# Side-chain swaps in a minibinder for a DUF1579 protein

The target is a DUF1579 domain-containing protein from Ktedonobacterales.

Target sequence: MDQNTGLHDFDFFHGSWTTQNKRRTNALYHNQEGVWQEFTSTVTCTPYLDGRANIDDFEGTLPDGEVRKGLGLRSFDEATQLWSILWLDNRNPPDLSAVVGKFTDGIGLFYQEMETFDGVPIRVRFMWDNITENTARWQQAFSFDGGTTWDTNWIAEHTRKA

Starting binder sequence: SEAEIKRLEAEILKTSDAMDHVPYQIMSARKLLKYLEKKGDTVEAAKTQAKIDELRGILKAKNDLFHSLRAQLAAAQ

Co-folded model of the target and the binder:
């Protein structure tokens, strides 16, 4: 009956969430330590295109009182069985590049190749894990050595709103 | 002093936050530069390169300040 498809891989994220964030500033500058910040955000994820896409609406207030807003867009490619994820926000110039990947055994891994401001190649990784009816964790990490080591710079712990 | 430590911590956070933003401005300007070069708009390409150079200088200055502030904080503790 059920086909082995990734189409429903993000169904767990539909709805509304409160998120506890830990994010490190300065993550794109190799060999430099940033400042870790903690803040709470809200996220509402809505399916579109019969489940082939979803958009989340992120909002959080950083410790300095500055409000950050963002949109996460995810789209599914039936031919490759891969999801693409991109991010837009109200602070940084837009980047329509996407991380691409899939879930395997309840863990989602998504990758992008990019360059830093001075042309140094880096690899970006999103990881989704710890997924239950009412929880989900997302992490971002960068690799400056072709994926050998990964430097986590953002951890988001989502808890579903009642 | 506690007042000096608090001041340094605030300046470190502010400096670090500014550093987090500037690299994205540089990446965006590089995309514009590539577009202008393909279009053959050499005047705007030169202006865009100058902006990239300016942003790199800003980032270096803030990076130097960030490390100086962290050293001062360590000495004050």
């Amino acid at each position: 009956m059920d086909q082995n498809t990734g189409l429903h891989d993000f169904d767990f994220f539909h709805g509304s969430w409160t998120t506890q964030n830990k994010r490190r500033t300065n993550a794109l500058y190799h060999n430099q330590e940033g400042v870790w910040q903690e803040f709470t955000s809200t996220v509402t994820c809505t399916p579109y295109l019969d489940g082939r896409a979803n958009i989340d609406d992120f909002e959080g207030t950083l410790p300095d009182g500055e409000v950050r807003k963002g949109l996460g867009l995810r789209s599914f490619d039936e031919a490759t069985q891969l999801w693409s994820i991109l991010w837009l926000d109200n602070r940084n110039p837009p980047d329509l590049s996407a991380v691409v990947g899939k879930f395997t055994d309840g863990i989602g891994l998504f990758y992008q190749e990019m360059e830093t401001f001075d042309g140094v190649p880096i690899r970006v990784r999103f990881m989704w894990d710890n997924i239950t009816e009412n929880t989900a964790r997302w992490q971002q990490a960068f690799s400056f050595d072709g994926g050998t080591t990964w430097d986590t710079n953002w951890i988001a712990e989502h808890t579903r709103k009642a | 002093s506690e007042a000096e430590i608090k001041r340094l911590e605030a300046e470190i956070l502010k400096t670090s936050d500014a550093m987090d933003h500037v690299p994205y401005q540089i990446m965006s300007a590089r995309k514009l530069l590539k577009y202008l070069e393909k279009k053959g708009d050499t005047v705007e390409a030169a202006k865009t390169q100058a902006k990239i150079d300016e942003l790199r200088g800003i980032l270096k200055a803030k990076n130097d300040l960030f490390h100086s502030l962290r050293a001062q904080l360590a000495a004050a503790q």

All structures here are computed models, and every effect on binding is a prediction drawn from them rather than a measurement.

## Along the binder's first helix

The first design swaps D to E at position 17. In the starting binder, which serves as the parent, D17 forms salt bridges with the target's R68 and R91, makes a backbone hydrogen bond to R91, and sits near the like charges of D64 and E66. Carrying this swap, the binder is predicted to match the parent. E17 only grazes the target's Q37 and D64. Losing the attractions may be offset by escaping the repulsion, or the salt bridges may simply contribute little. The parent stays.

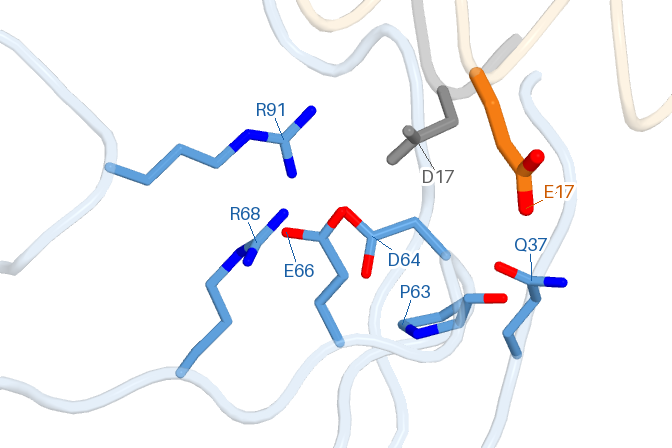
D to E at position 17 near the target's Q37, D64, E66, R68 and R91, with the old side chain gray, the new one orange and target residues blue. Each close-up shows one of several predicted models, with close polar atoms joined by dashes; the text follows the consensus of the predictions, so the two can differ.

Next is M to F at position 19, where the methionine rests against the target's N26. Under this swap, predicted affinity holds about steady. F19 finds no lasting contact, and the binder's D20 loses its hold on the target's T25 and N26. The contacts do not explain why these losses cost so little. The swap is set aside.

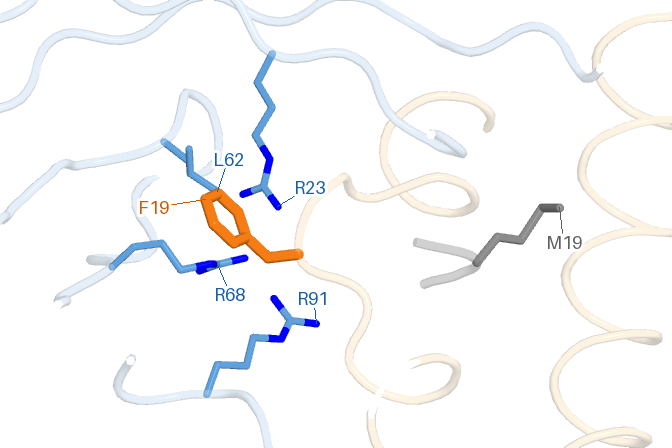
M to F at position 19, with the old binder laid onto the new pose and the target's R23, L62, R68 and R91 drawn.

The following design changes I to L at position 12, a residue that just brushes the target's V35. In the model, it performs like the parent. L12 sits more fully against V35, but a small nonpolar contact at the rim probably buries too little surface to matter. I12 remains.

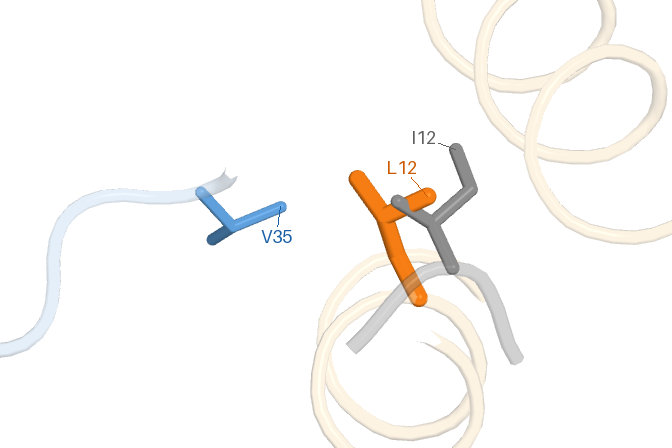
I to L at position 12 beside the target's V35.

Two swaps come together: H to M at position 21 and R to H at position 30. H21 lies against the target's R91 and hydrogen-bonds to N92, while R30 skims the target's E115, F117 and G119. The binder carrying both is expected to bind about as well as the parent. M21 keeps the R91 contact without the hydrogen bond, and H30 has no stable partner. Unless the effects cancel, neither that bond nor the arginine seems important. Neither swap is kept.

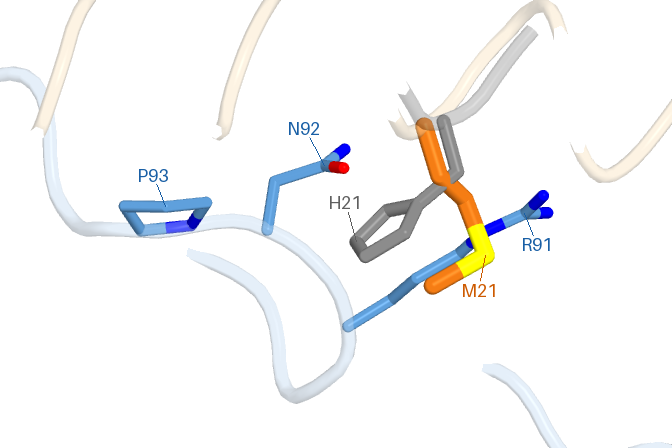
H to M at position 21 with the target's R91, N92 and P93.

Another pair combines M to N at position 19 with R to H at position 30, replacing the methionine on the target's N26 and the arginine loosely near F117. With these swaps, computed affinity stays about level. N19 hardly reaches N26, and H30 again makes no steady contact. Position 19 has now accepted both an aromatic ring and a small amide, which suggests that it bears little load. The parent is unchanged.

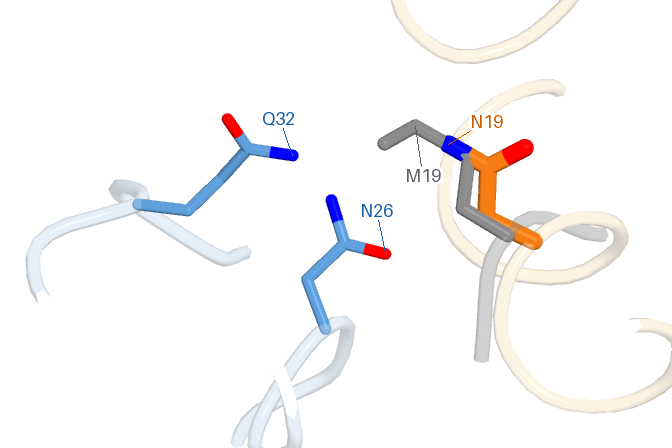
M to N at position 19 near the target's N26 and Q32.

## Beside the target's Y29, F117 and R91

On the binder's second helix, L59 leans on the target's F117, and this design swaps L to E at position 59. When assessed, it is predicted to be on a par with the parent. E59 lies against both Y29 and F117 of the target and hydrogen-bonds to Y29. Elsewhere, the binder's H21 gains a hydrogen bond to R91 and its P23 meets the target's L28. The cost of partly burying a charge between aromatic rings may cancel these gains. The swap is not adopted.

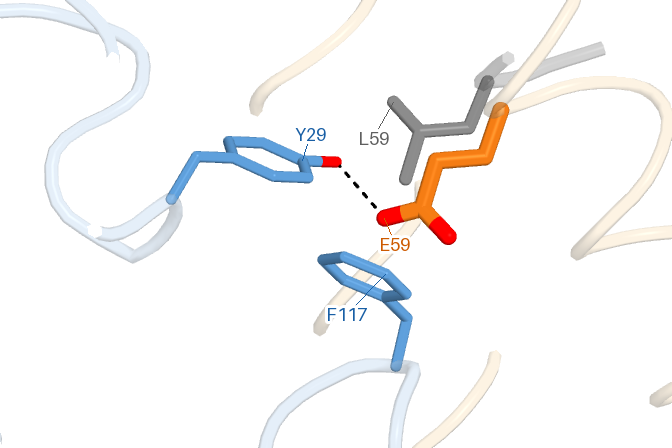
L to E at position 59 with the target's Y29 and F117.

The next swap is H to Y at position 21, replacing the ring that touches the target's R91 and hydrogen-bonds to N92. This version matches the parent in predicted binding. Y21 lies against both residues but makes no hydrogen bond. As with methionine, a different bulky side chain appears to substitute adequately without adding anything. The histidine stays in the parent.

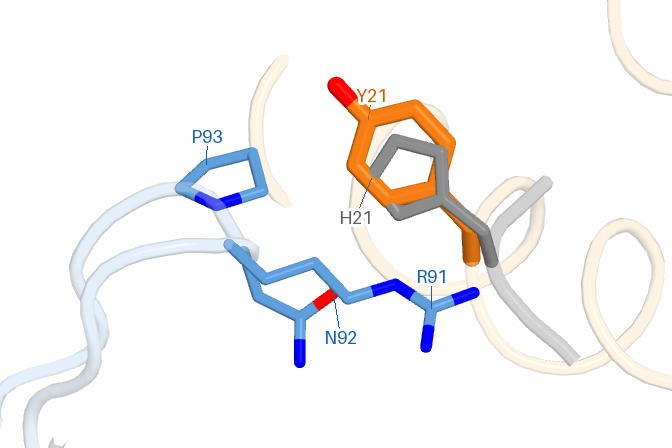
H to Y at position 21 with the target's R91, N92 and P93.

Back on the second helix, the swap is L to I at position 59, where leucine contacts the target's F117. Under this change, predicted affinity goes up. I59 reaches the target's Y29 as well as F117, and the binder's M19 gains a backbone hydrogen bond to Y29. Glutamate touched the same rings without benefit, so the likely advantage is reaching them with a wholly nonpolar side chain. This design becomes the parent.

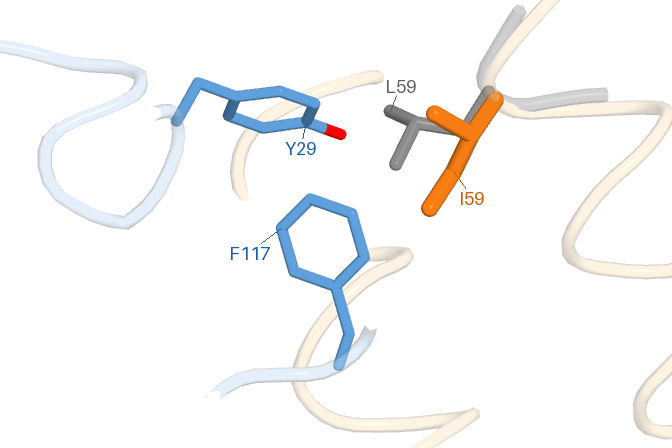
L to I at position 59 with the target's Y29 and F117.

The next design pairs L to F at position 13 with P to M at position 23. L13 sits on the target's V35 and Q37, and the binder's P23 on the target's L28, Y29 and F117. In the model, the pair outperforms the parent. F13 extends its footprint to the target's T25 and L62, M23 keeps the proline's partners, and the binder's M27 gains contact with F117. The binder's S16 and M19 lose contacts with N26, while D17 moves clear of the like-charged D64. A broader ring may bury more surface, and methionine may suit the helix and its greasy neighbors better, but the credit cannot be divided. Both swaps enter the parent.

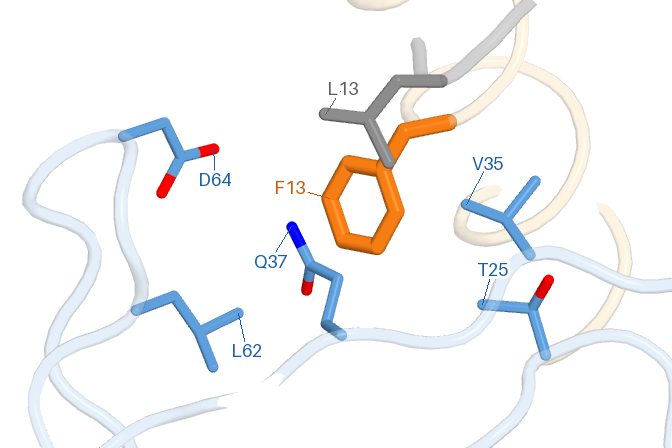
L to F at position 13 with the target's T25, V35, Q37, L62 and D64.

## Charged positions on both helices

On the second helix, R70 forms a salt bridge with the target's E33, and the swap is R to F at position 70. The binder carrying it is predicted to underperform the parent. F70 spreads over the target's E33, G34 and V35, and the binder's I12 settles against V35. The added packing apparently cannot replace a charge partner for the glutamate. R70 is retained.

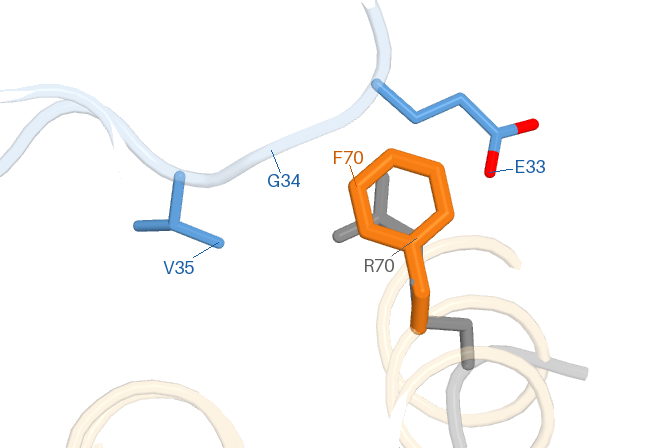
R to F at position 70 with the target's E33, G34 and V35.

This design tries D to P at position 17. In the parent, D17 bridges to the target's R68 and R91, makes a backbone hydrogen bond to R91, and lies near E66. Under the swap, computed affinity falls sharply. P17 only brushes the target's Q37. Among other shifts, the binder's F13 trades T25 for P63, H21 leaves R91 and M27 leaves T116, though S16 regains a bond to N26. Glutamate also lost the salt bridges and was tolerated, so their loss is an unlikely explanation alone. Proline has no backbone NH and may distort the helix here, displacing its neighbors. The swap is dropped.

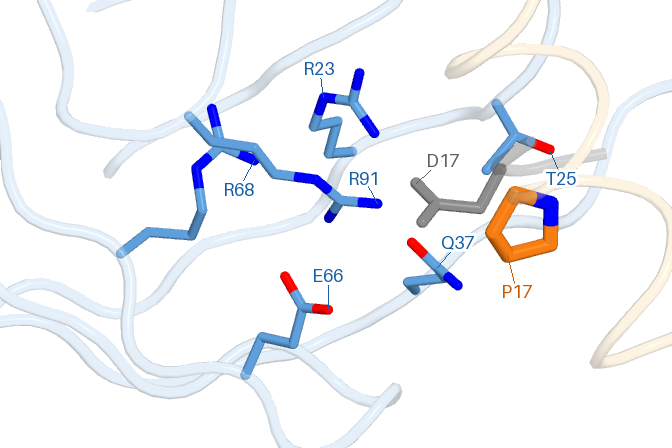
D to P at position 17 with the target's R23, T25, Q37, E66, R68 and R91.

Next comes D to M at position 20. The aspartate rests on the target's T25 and hydrogen-bonds to the backbone of N26. The modeled binder performs far below the parent. M20 contacts the target's L28 instead. The binder's S16 exchanges its bond to T25 for one to the N26 backbone, and F13 slides off V35 while meeting D64. A short carboxylate likely suits this polar loop edge, where methionine is a poor hydrogen-bond acceptor and needs more room. However, the design with F19 lost the same D20 contacts harmlessly, so the replacement itself probably matters too. D20 stays.

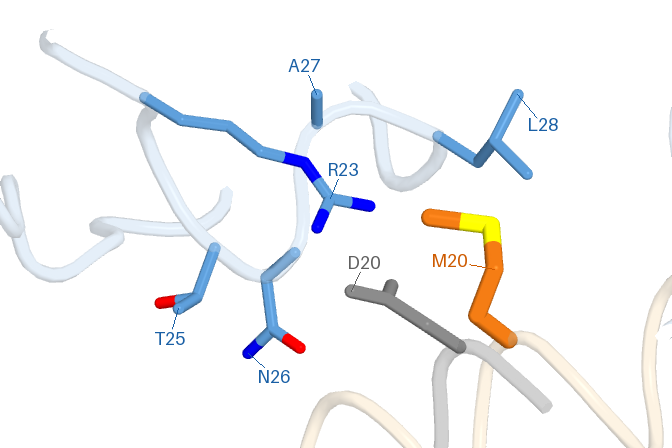
D to M at position 20 with the target's R23, T25, N26, A27 and L28.

The following swap is R to Q at position 30, where arginine hovers near the target's E115 through G119 with only glancing contact. Carrying it, the binder is expected to equal the parent. Q30 hydrogen-bonds to the backbone of the target's F117, but a bond at the rim may gain little over one to water. This agrees with the tolerance of histidine here, and the parent stands.

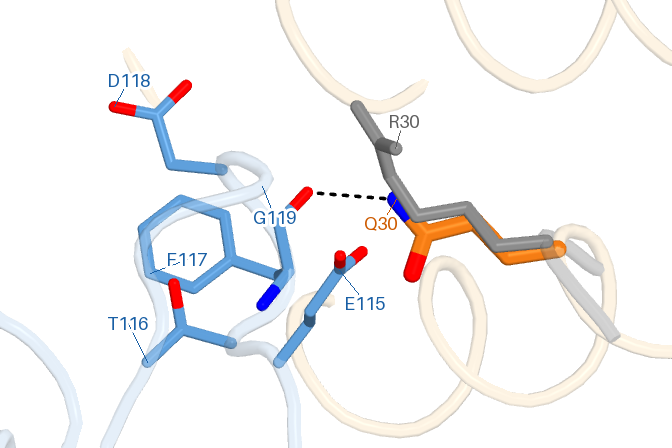
R to Q at position 30 with the target's E115, T116, F117, D118 and G119.

## The middle of the first helix

This design swaps H to P at position 21, where histidine again lies on the target's R91 and hydrogen-bonds to N92. Under the swap, predicted affinity rises sharply. P21 keeps only the R91 contact. Nearby, the binder's S16 gains side-chain and backbone hydrogen bonds with the target's N26, and D17 settles onto T25, while M19 leaves Y29 and I59 leaves F117. Methionine and tyrosine also touched R91 without any gain, so the benefit probably comes from proline's compact ring or its effect on the backbone, which may seat the preceding turn closer to T25 and N26. Given the result at position 17, proline's value seems to depend on exactly where it falls. This design is the new parent.

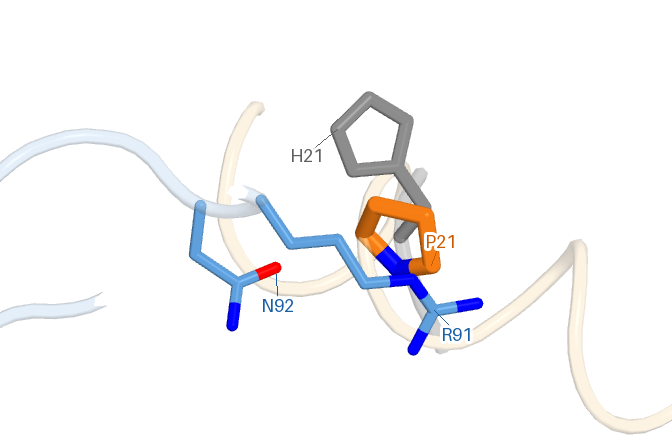
H to P at position 21 with the target's R91 and N92.

Next is S to A at position 16. The serine hydrogen-bonds to the target's T25 and N26 and also makes a backbone bond with N26. On assessment, the predicted binding resembles the parent's. A16 nestles against T25 and keeps the backbone bond, although the binder's D17 and M19 lose their packing on T25 and N26, respectively. The hydroxyl appears dispensable, perhaps because small size and a close backbone approach count for more. S16 is kept.

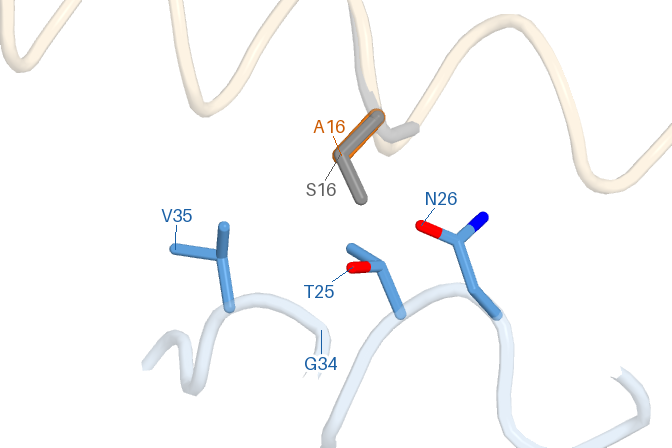
S to A at position 16 with the target's T25, N26, G34 and V35.

Another design combines D to N at position 20 with M to L at position 27. D20 now forms a salt bridge with the target's R23, rests on T25, and hydrogen-bonds to the backbone and side chain of N26. M27 lies across the target's L28, M114, T116 and F117. With both swaps, the binder is predicted to fall far short of the parent. N20 merely grazes the target's R91 and N92, and L27 retains only F117. The binder's S16 and M19 loosen from N26, R30 trades a salt bridge with E115 for bonds to the target's backbone, and I59 returns to F117. The missing charge, leucine's shorter reach, or both could be responsible, although the result with M20 makes position 20 a reasonable suspect. Neither swap goes forward.

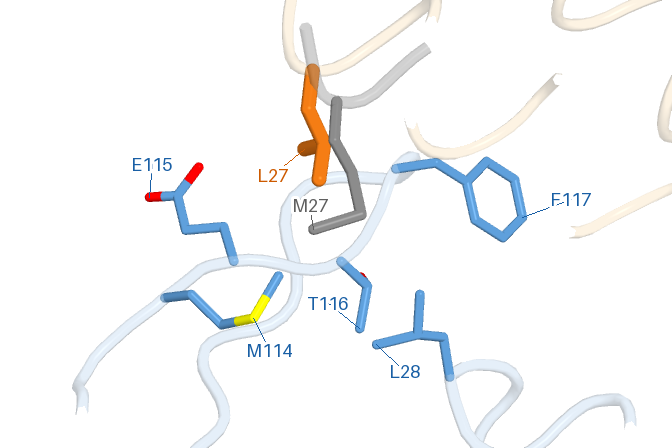
M to L at position 27 with the target's L28, M114, E115, T116 and F117.

This design pairs P to H at position 21 with M to K at position 23. P21 touches the target's R91, and the binder's M23 sits among the target's N26, L28, Y29 and F117. Under these swaps, computed affinity drops steeply. H21 recovers its bond to N92, while K23 keeps only L28 and F117. The binder's S16 loses its bonds to N26 and D17 lifts off T25, though I59 and F66 gain contacts with the target's F117 and E33. Restoring histidine undoes a large predicted gain and could explain the drop by itself. Lysine's charge may also suit this nonpolar patch poorly, but its effect is not isolated. The parent stays.

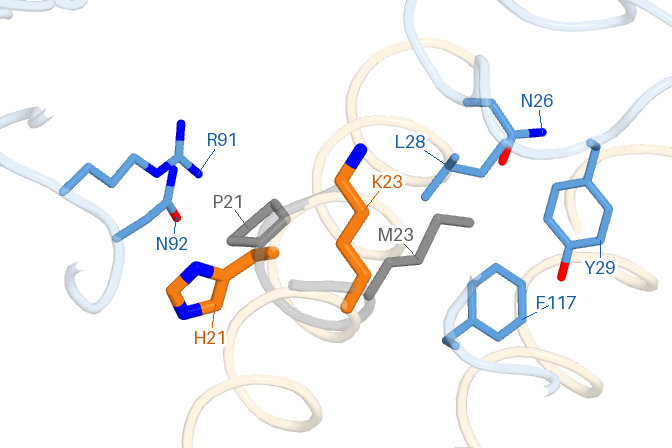
P to H at position 21 and M to K at position 23 with the target's N26, L28, Y29, R91, N92 and F117.

## What the target wants from a binder

The best design carries L to F at position 13, H to P at position 21, P to M at position 23 and L to I at position 59. It is predicted to bind far better than the starting binder, with a confidently modeled interface.

Final binder sequence: SEAEIKRLEAEIFKTSDAMDPVMYQIMSARKLLKYLEKKGDTVEAAKTQAKIDELRGIIKAKNDLFHSLRAQLAAAQ

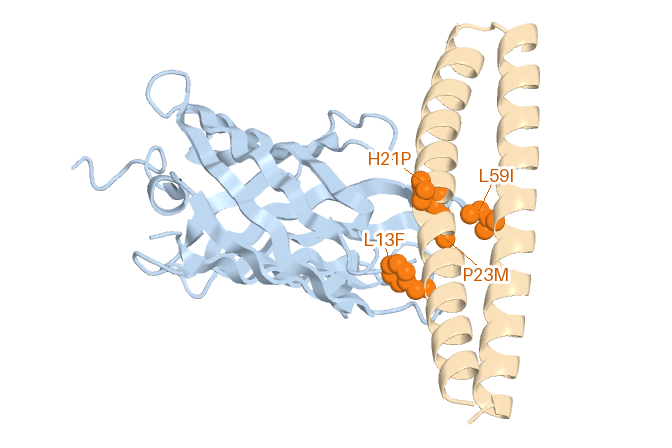
The whole final complex, with the target pale blue, the binder pale orange and the side chains that differ from the start as orange spheres.

The predictions favor a first helix seated closely against the target's T25 and N26. They support a small residue at binder position 16, either serine or alanine, and aspartate at position 20, where it can pair with the target's R23 and accept hydrogen bonds from N26. Proline at position 21, beside the target's R91, gives the largest predicted gain from a single swap.

On either side of this polar center, the models favor nonpolar packing. The binder's F13 covers the target's T25, V35 and Q37, while M23 and M27 fill the patch around the target's L28 and F117. The evidence for these three comes only from paired swaps. On the second helix, isoleucine is preferred at position 59, and arginine is preferred over phenylalanine at position 70, which forms a salt bridge with the target's E33 in earlier models.

Binder positions 12, 19 and 30 tolerate the swaps tried, and position 17 accepts either acid. The predictions argue against proline at position 17, methionine at position 20 and a return to histidine at position 21. They also counsel caution with asparagine at 20, lysine at 23 and leucine at 27, each seen only within a pair that fares much worse. An extra contact alone is often not enough to improve predicted binding to this target.